# Reshaping a nanobody against an anti-sigma factor antagonist

The starting design is a 114-residue nanobody that sits against a helix and neighbouring loops of an anti-sigma factor antagonist. Every structure and binding effect here is computed, not measured.

Target: MTEMKDFPEVNGWTVVPLSGDLDDFAATEVRRLLHFLVDGGAVRLVVDLAAVGFIDSTGLNVLLGAARRARDGNGALRLAGAGPRVRDLIDLTGVAALLPLYPDTAAACV

Starting nanobody: QVQLVESGGGLVQAEGSLRLSCLVSGDYLSRNKAGWYRQAPGKQREFVARINKYGDTEYADSVRGRFTISKDNSKKTLYLQMGSLQPEDTAVYYCRLDFVLAYWGQGTQVTVSS

Co-folded model of the target and the binder:
Amino acid sequence: MTEMKDFPEVNGWTVVPLSGDLDDFAATEVRRLLHFLVDGGAVRLVVDLAAVGFIDSTGLNVLLGAARRARDGNGALRLAGAGPRVRDLIDLTGVAALLPLYPDTAAACV
Amino acid sequence: QVQLVESGGGLVQAEGSLRLSCLVSGDYLSRNKAGWYRQAPGKQREFVARINKYGDTEYADSVRGRFTISKDNSKKTLYLQMGSLQPEDTAVYYCRLDFVLAYWGQGTQVTVSS
Repeated sequence: MTEMKDFPEVNGWTVVPLSGDLDDFAATEVRRLLHFLVDGGAVRLVVDLAAVGFIDSTGLNVLLGAARRARDGNGALRLAGAGPRVRDLIDLTGVAALLPLYPDTAAACV
Repeated sequence: QVQLVESGGGLVQAEGSLRLSCLVSGDYLSRNKAGWYRQAPGKQREFVARINKYGDTEYADSVRGRFTISKDNSKKTLYLQMGSLQPEDTAVYYCRLDFVLAYWGQGTQVTVSS
């Protein structure tokens, strides 16, 4: 099920405040949401991870796939507000160049 | 669609007790983190308590020892047992569910009189 929700736009960036764990259970719905936004024209995305405590490999692949889709639409996907655990995962996997991290949404929307 | 309906609010005297309920649609409560937040007039919404899918709980310092969060997955209901209530606990209490996005109920008023 895909639901359109009003997401704030800041300086041309659509801010998507994800919540809960980004794991196998949530991955399909997160993919559908992000693809829906990109395919609908919101190709400049900030995914706010402040309320996301855990991301597994499936969740990370969803973010990478959405980032590629945004780039294909001449946009970008940025991450904001990642906690220590999520930040460490991105550093360990070496994907920071593909998923740029920002300390918060204000910094990510500049 | 995720729906949350709070109930159990009302007027209670200081040092009293109250139990809030939040009915959560579907299967979402058993599989996701859920919690309670509150907002007093003129203040920002603040965290009260949360419970994850494994039953682990977390509390704001201001309510630790007085409030207990729990859930009954078979009844699809999240609870907040509030004890030793003080006027400072007066607020609208909101149920929250974390699945992909944050979902909020409409809130239930708790008023603690002296």

Numbering runs sequentially along each chain, without an antibody scheme. The nanobody's CDR3 loop makes most of the contacts, hydrogen bonding to target Ser19 and lying along the helix from Ala26 to Val30. From CDR1, Arg31 rests on target Phe25, while Lys53 in CDR2 forms a salt bridge with target Asp23.

Each candidate is built on the best so far, called the working design, and compared with it. All swaps are in the nanobody.

## K33R

Lys33, in CDR1, has no steady target contact. Does the K33R candidate lose affinity?

No, it is predicted to gain affinity, and it becomes the working design. Arg33 hydrogen bonds to the backbone of target Ala51, probably helped by arginine's longer reach and extra donors.

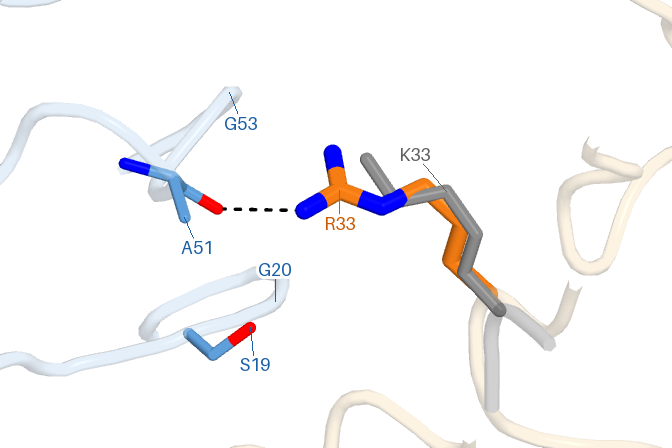
K33R near target Ser19 and Ala51, with the old side chain gray, the new one orange and target residues blue. In every panel, a dashed line is a polar contact in that particular model; a bond that most other predictions lack is treated as absent in the text.

## L101W

Leu101, in CDR3, packs against target Phe7. Could L101W weaken the interaction?

Yes, it likely weakens it greatly. No reliable binding position emerges, perhaps because tryptophan's double ring is too bulky here.

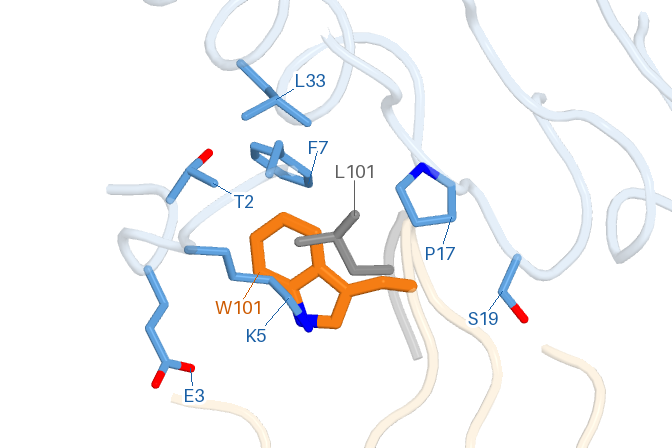
L101W with target Phe7, Pro17 and Leu33.

## F99L

Phe99, in CDR3, lies against target Phe25, Ala26 and Glu29. Which way does F99L move binding?

Sharply downward, in the prediction, and the complex becomes uncertain. Leucine is still hydrophobic, so the missing flat ring may be what matters.

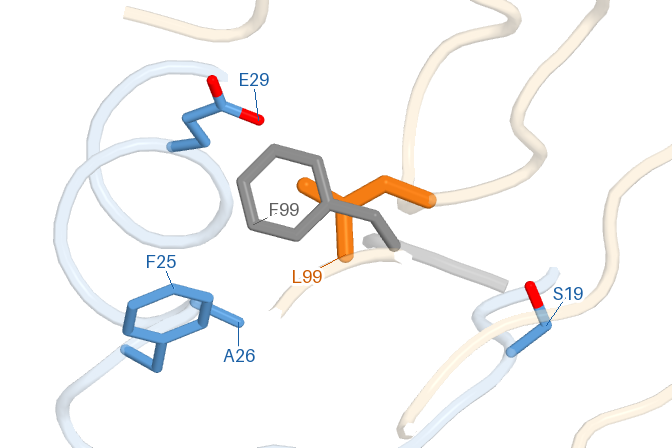
F99L with target Phe25, Ala26 and Glu29.

## Y28W and D98R

Tyr28 in CDR1 touches target Phe25, while Asp98 in CDR3 sits against target Ser19 and hydrogen bonds to it. Would Y28W with D98R outcompete the working design?

No, it is predicted to lose badly, with no dependable placement. A larger ring and a reversed charge arrive together, so either could be responsible.

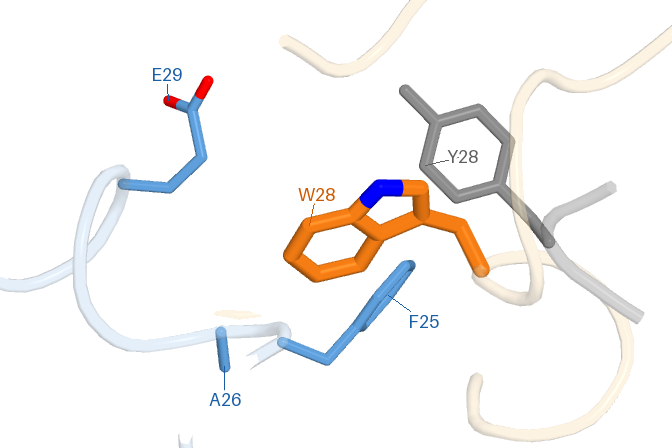
Y28W with target Phe25, Ala26 and Glu29.

## F99Y

F99Y adds a hydroxyl to the ring that meets target Phe25, Ala26 and Glu29. Does it strengthen the nanobody's hold?

Yes, modelled binding strengthens, and the swap is carried forward. Tyr99 keeps Phe25 and Ala26, while the nanobody's Val100 takes over the contact with Glu29. Tyrosine may preserve aromatic packing while offering water a polar edge.

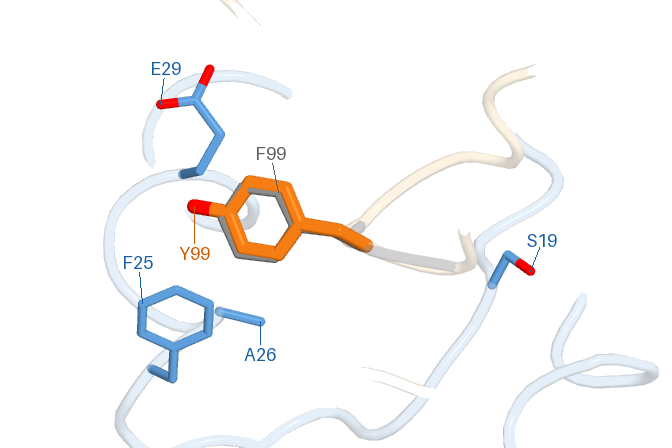
F99Y with target Phe25, Ala26 and Glu29.

## D98N

D98N removes the charge from Asp98, a hydrogen-bond partner of target Ser19, but keeps its shape. Does this candidate lose affinity?

Yes, the predicted loss is large. Asn98 retains both the bond and the packing, but the nanobody's Arg96 loses its own bond to Ser19. The negative charge may help organize the loop.

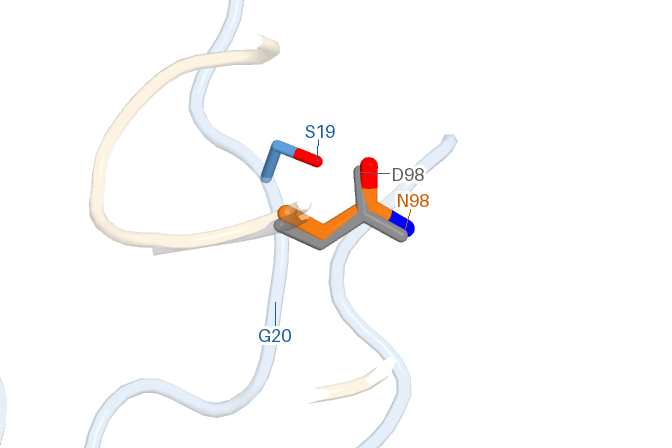
D98N with target Ser19 and Gly20.

## D98S

D98S puts a small hydroxyl side chain where Asp98 meets target Ser19. Could that weaken the interaction?

Yes, it likely weakens it severely. Ser98 still touches and bonds to Ser19, so the contacts don't explain the drop. As with asparagine, the missing charge is a suspect.

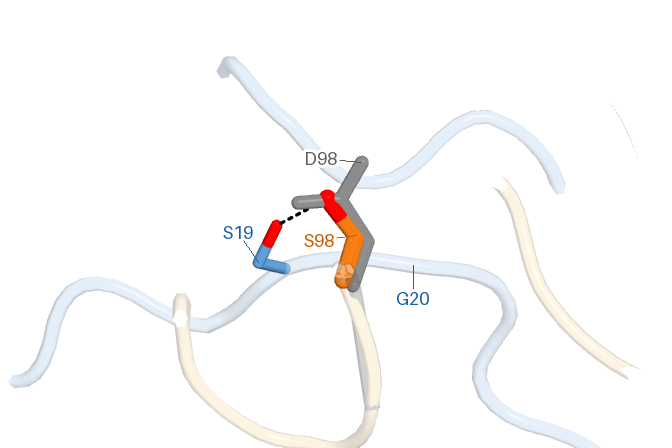
D98S with target Ser19 and Gly20.

## R96S

Arg96, in CDR3, hydrogen bonds to target Ser19. In which direction does R96S shift binding?

Downward: computed binding deteriorates. Ser96 makes no steady target contact, presumably being too short, and the nanobody's Asn32 also slips off target Phe25.

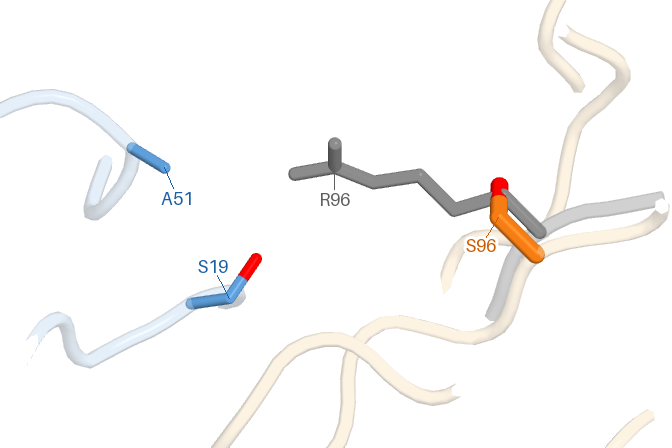
R96S with target Ser19 and Ala51.

## V100I

Val100, in CDR3, forms a backbone-to-backbone hydrogen bond with target Ser19 and nestles against Glu29 and Val30. Would V100I outcompete the working design?

No, it is expected to fall far behind. Ile100 keeps those contacts and adds target Ala26, but the nanobody's Asn32 leaves target Phe25. Even one extra carbon may disturb the fit.

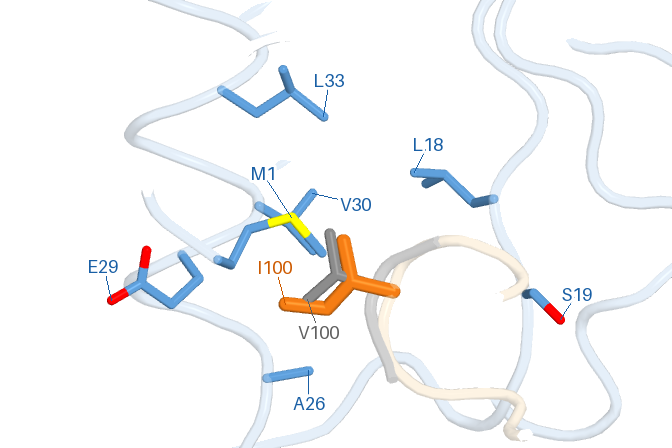
V100I with target Ser19, Ala26, Glu29 and Val30.

## Y28S and R96T

Tyr28 leans on target Phe25, and Arg96 bonds to target Ser19. Do Y28S and R96T together strengthen the hold?

No, predicted binding gets much weaker. Neither short replacement keeps a steady target contact. The loss at 96 echoes R96S, though the two swaps' shares cannot be separated.

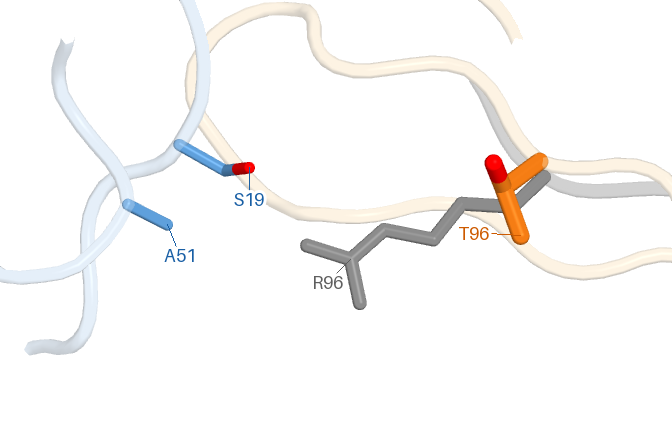
R96T with target Ser19 and Ala51.

## N32M and R96L

Asn32, in CDR1, touches target Phe25, while Arg96 donates its bond to target Ser19. Does the candidate with N32M and R96L lose affinity?

Yes, heavily by prediction, and its position on the target is unresolved. Leucine's side chain cannot hydrogen bond, but the methionine could also contribute.

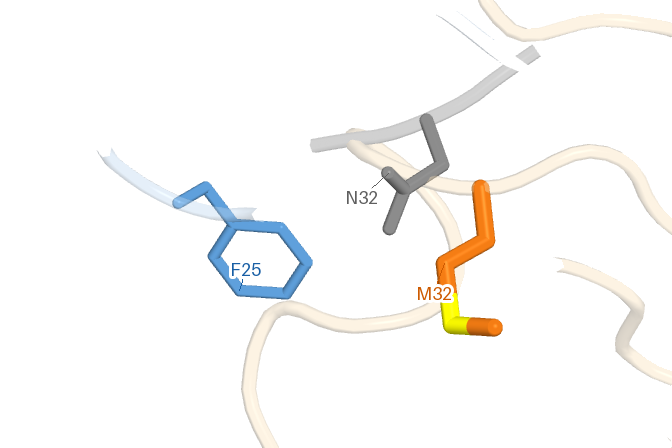
N32M with target Phe25.

## V100F

V100F places an aromatic ring where Val100 meets target Glu29 and Val30. Could it weaken the interaction?

Yes, it likely does. Phe100 keeps these contacts and the backbone bond to target Ser19, and also reaches target Leu33. As with isoleucine, added contact brings no predicted benefit, suggesting limited room.

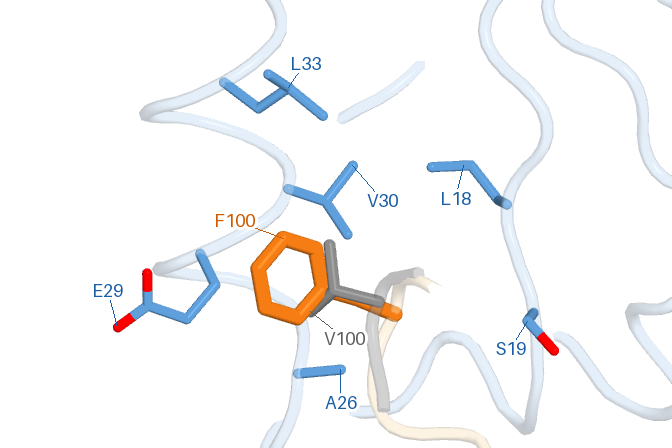
V100F with target Ser19, Glu29, Val30 and Leu33.

## A102Q

In the working design, Ala102 of CDR3 only grazes target Ser19. Which way does A102Q move binding?

Downward, according to the model. Gln102 settles against Ser19, while the nanobody's Arg96 loses its bond there. The longer side chain may crowd out a more useful partner.

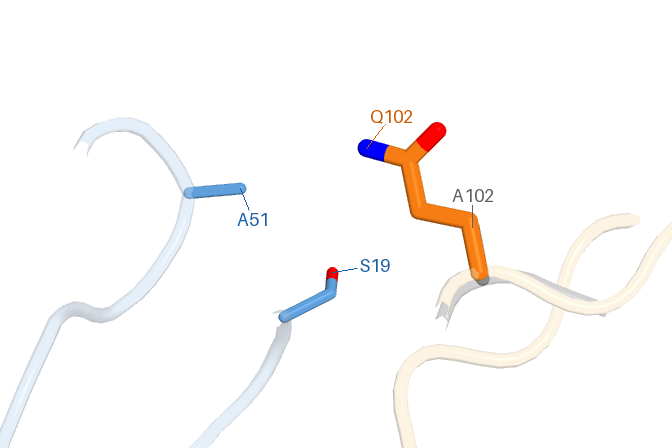
A102Q with target Ser19 and Ala51.

## R31M and V100M

Arg31 rests on target Phe25, and Val100 sits by target Ser19, Glu29 and Val30. Would R31M with V100M outcompete the working design?

No, it is predicted to lose by a wide margin, without a convincing binding position. Another enlargement at 100 fits the earlier pattern, but losing Arg31 may matter too.

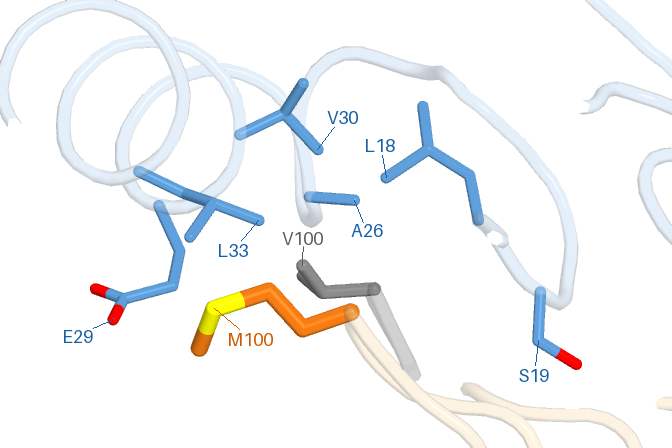
V100M, laid onto the earlier design's pose, with target Ser19, Glu29 and Val30.

## D98M

D98M puts a flexible, nonpolar side chain where Asp98 bonds to target Ser19. Does it strengthen the hold?

No, modelled binding gets far weaker. Met98 touches Ser19 without bonding, and the backbones of nanobody Leu101 and Ala102 bond there instead. Meanwhile, nanobody Asn32, Arg33 and Arg96 lose their respective contacts with target Phe25, Ala51 and Ser19. This reshuffling supports an organizing role for aspartate.

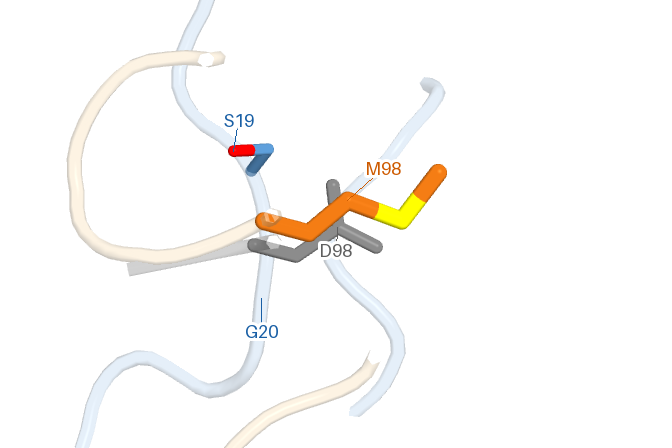
D98M with target Ser19 and Gly20.

## A34S and Y103Q

Ala34 in CDR1 has no steady target contact, while Tyr103 in CDR3 touches target Met1. Does the candidate with A34S and Y103Q lose affinity?

No, it gains predicted affinity, and both swaps join the working design. Neither new residue steadily touches the target, but nanobody Leu101 now meets target Pro17. The benefit may be indirect and cannot be assigned to either swap alone.

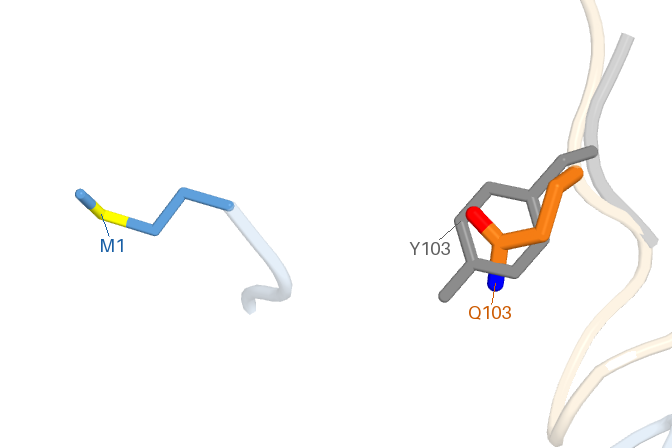
Y103Q with target Met1.

## L101F

Leu101 now fits against target Phe7, Pro17 and Leu33. Could L101F weaken the interaction?

Yes, it likely weakens it a great deal. Phe101 keeps Phe7 and Leu33 but trades Pro17 for target Leu18. Alongside L101W, this suggests the patch suits a branched aliphatic side chain better than a rigid ring.

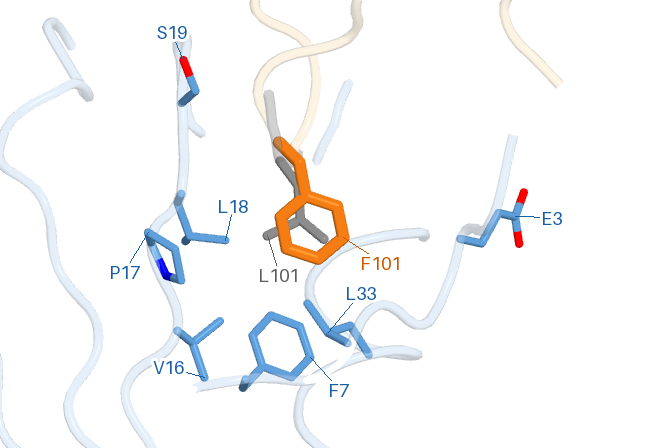
L101F with target Phe7, Pro17, Leu18 and Leu33.

## Y99F and V100F

Tyr99 covers target Phe25 and Ala26, next to Val100 on target Glu29 and Val30. Where do Y99F and V100F together take binding?

Steeply downward, by prediction. Phe99 regains Glu29 and Phe100 adds target Leu33, but nanobody Arg33 loses target Ala51 and nanobody Leu101 loses target Pro17. Each phenylalanine was separately less favored in earlier comparisons, so both may contribute.

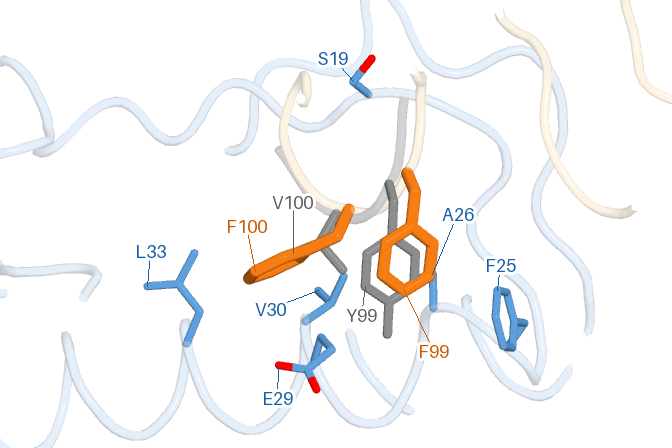
Y99F and V100F with target Phe25, Ala26, Glu29, Val30 and Leu33.

## Y99R

Tyr99 rests on target Phe25 and Ala26, near the acidic Glu29. Would Y99R outcompete the working design?

No, it is expected to lose decisively, and no trustworthy complex forms in the model. A possible charge pairing apparently cannot replace the aromatic ring.

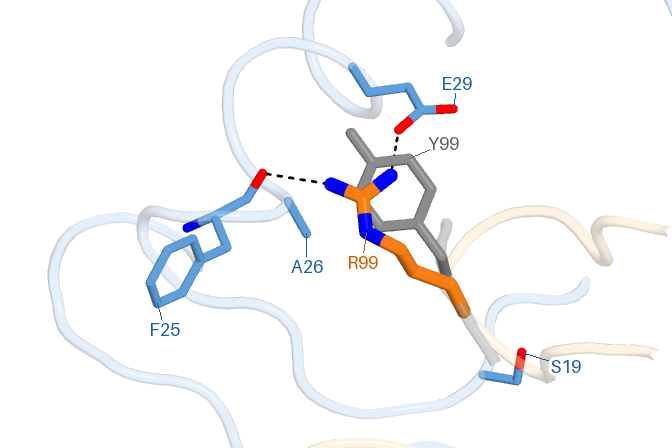
Y99R with target Phe25, Ala26 and Glu29.

## The resulting design

The best design overall carries K33R, A34S, F99Y and Y103Q. It is predicted to bind far better than the start, with a confidently modelled interface.

Final nanobody: QVQLVESGGGLVQAEGSLRLSCLVSGDYLSRNRSGWYRQAPGKQREFVARINKYGDTEYADSVRGRFTISKDNSKKTLYLQMGSLQPEDTAVYYCRLDYVLAQWGQGTQVTVSS

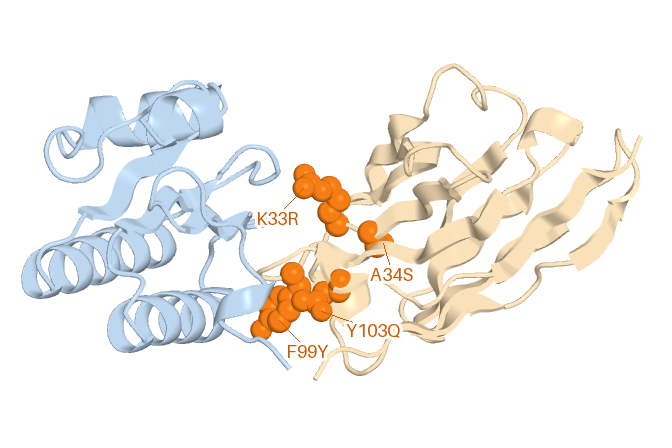
The whole final complex, with the target pale blue, the nanobody pale orange and side chains that differ from the start as orange spheres.

## What this target wants from a binder

Around target Ser19, the predictions favor a specific polar arrangement: the nanobody's long Arg96, negatively charged Asp98 and the backbone of Val100, with a small alanine at 102. Nearby, Arg33 reaches the backbone of target Ala51.

Along the target's helix, they favor an aromatic ring at nanobody position 99, preferably tyrosine, and a compact valine at 100. Leucine at 101 suits the hydrophobic patch of target Phe7, Pro17 and Leu33.

Nanobody Tyr28 and Arg31 also cover target Phe25, and Lys53 pairs with target Asp21 and Asp23. Their individual importance is less certain, since the first two changed only alongside other swaps and Lys53 never changed.

The predictions argue against shortening Arg96, neutralizing Asp98, removing the ring at 99 or adding bulk at 100 through 102. On this surface, they favor preserving the fit over simply touching more of the target.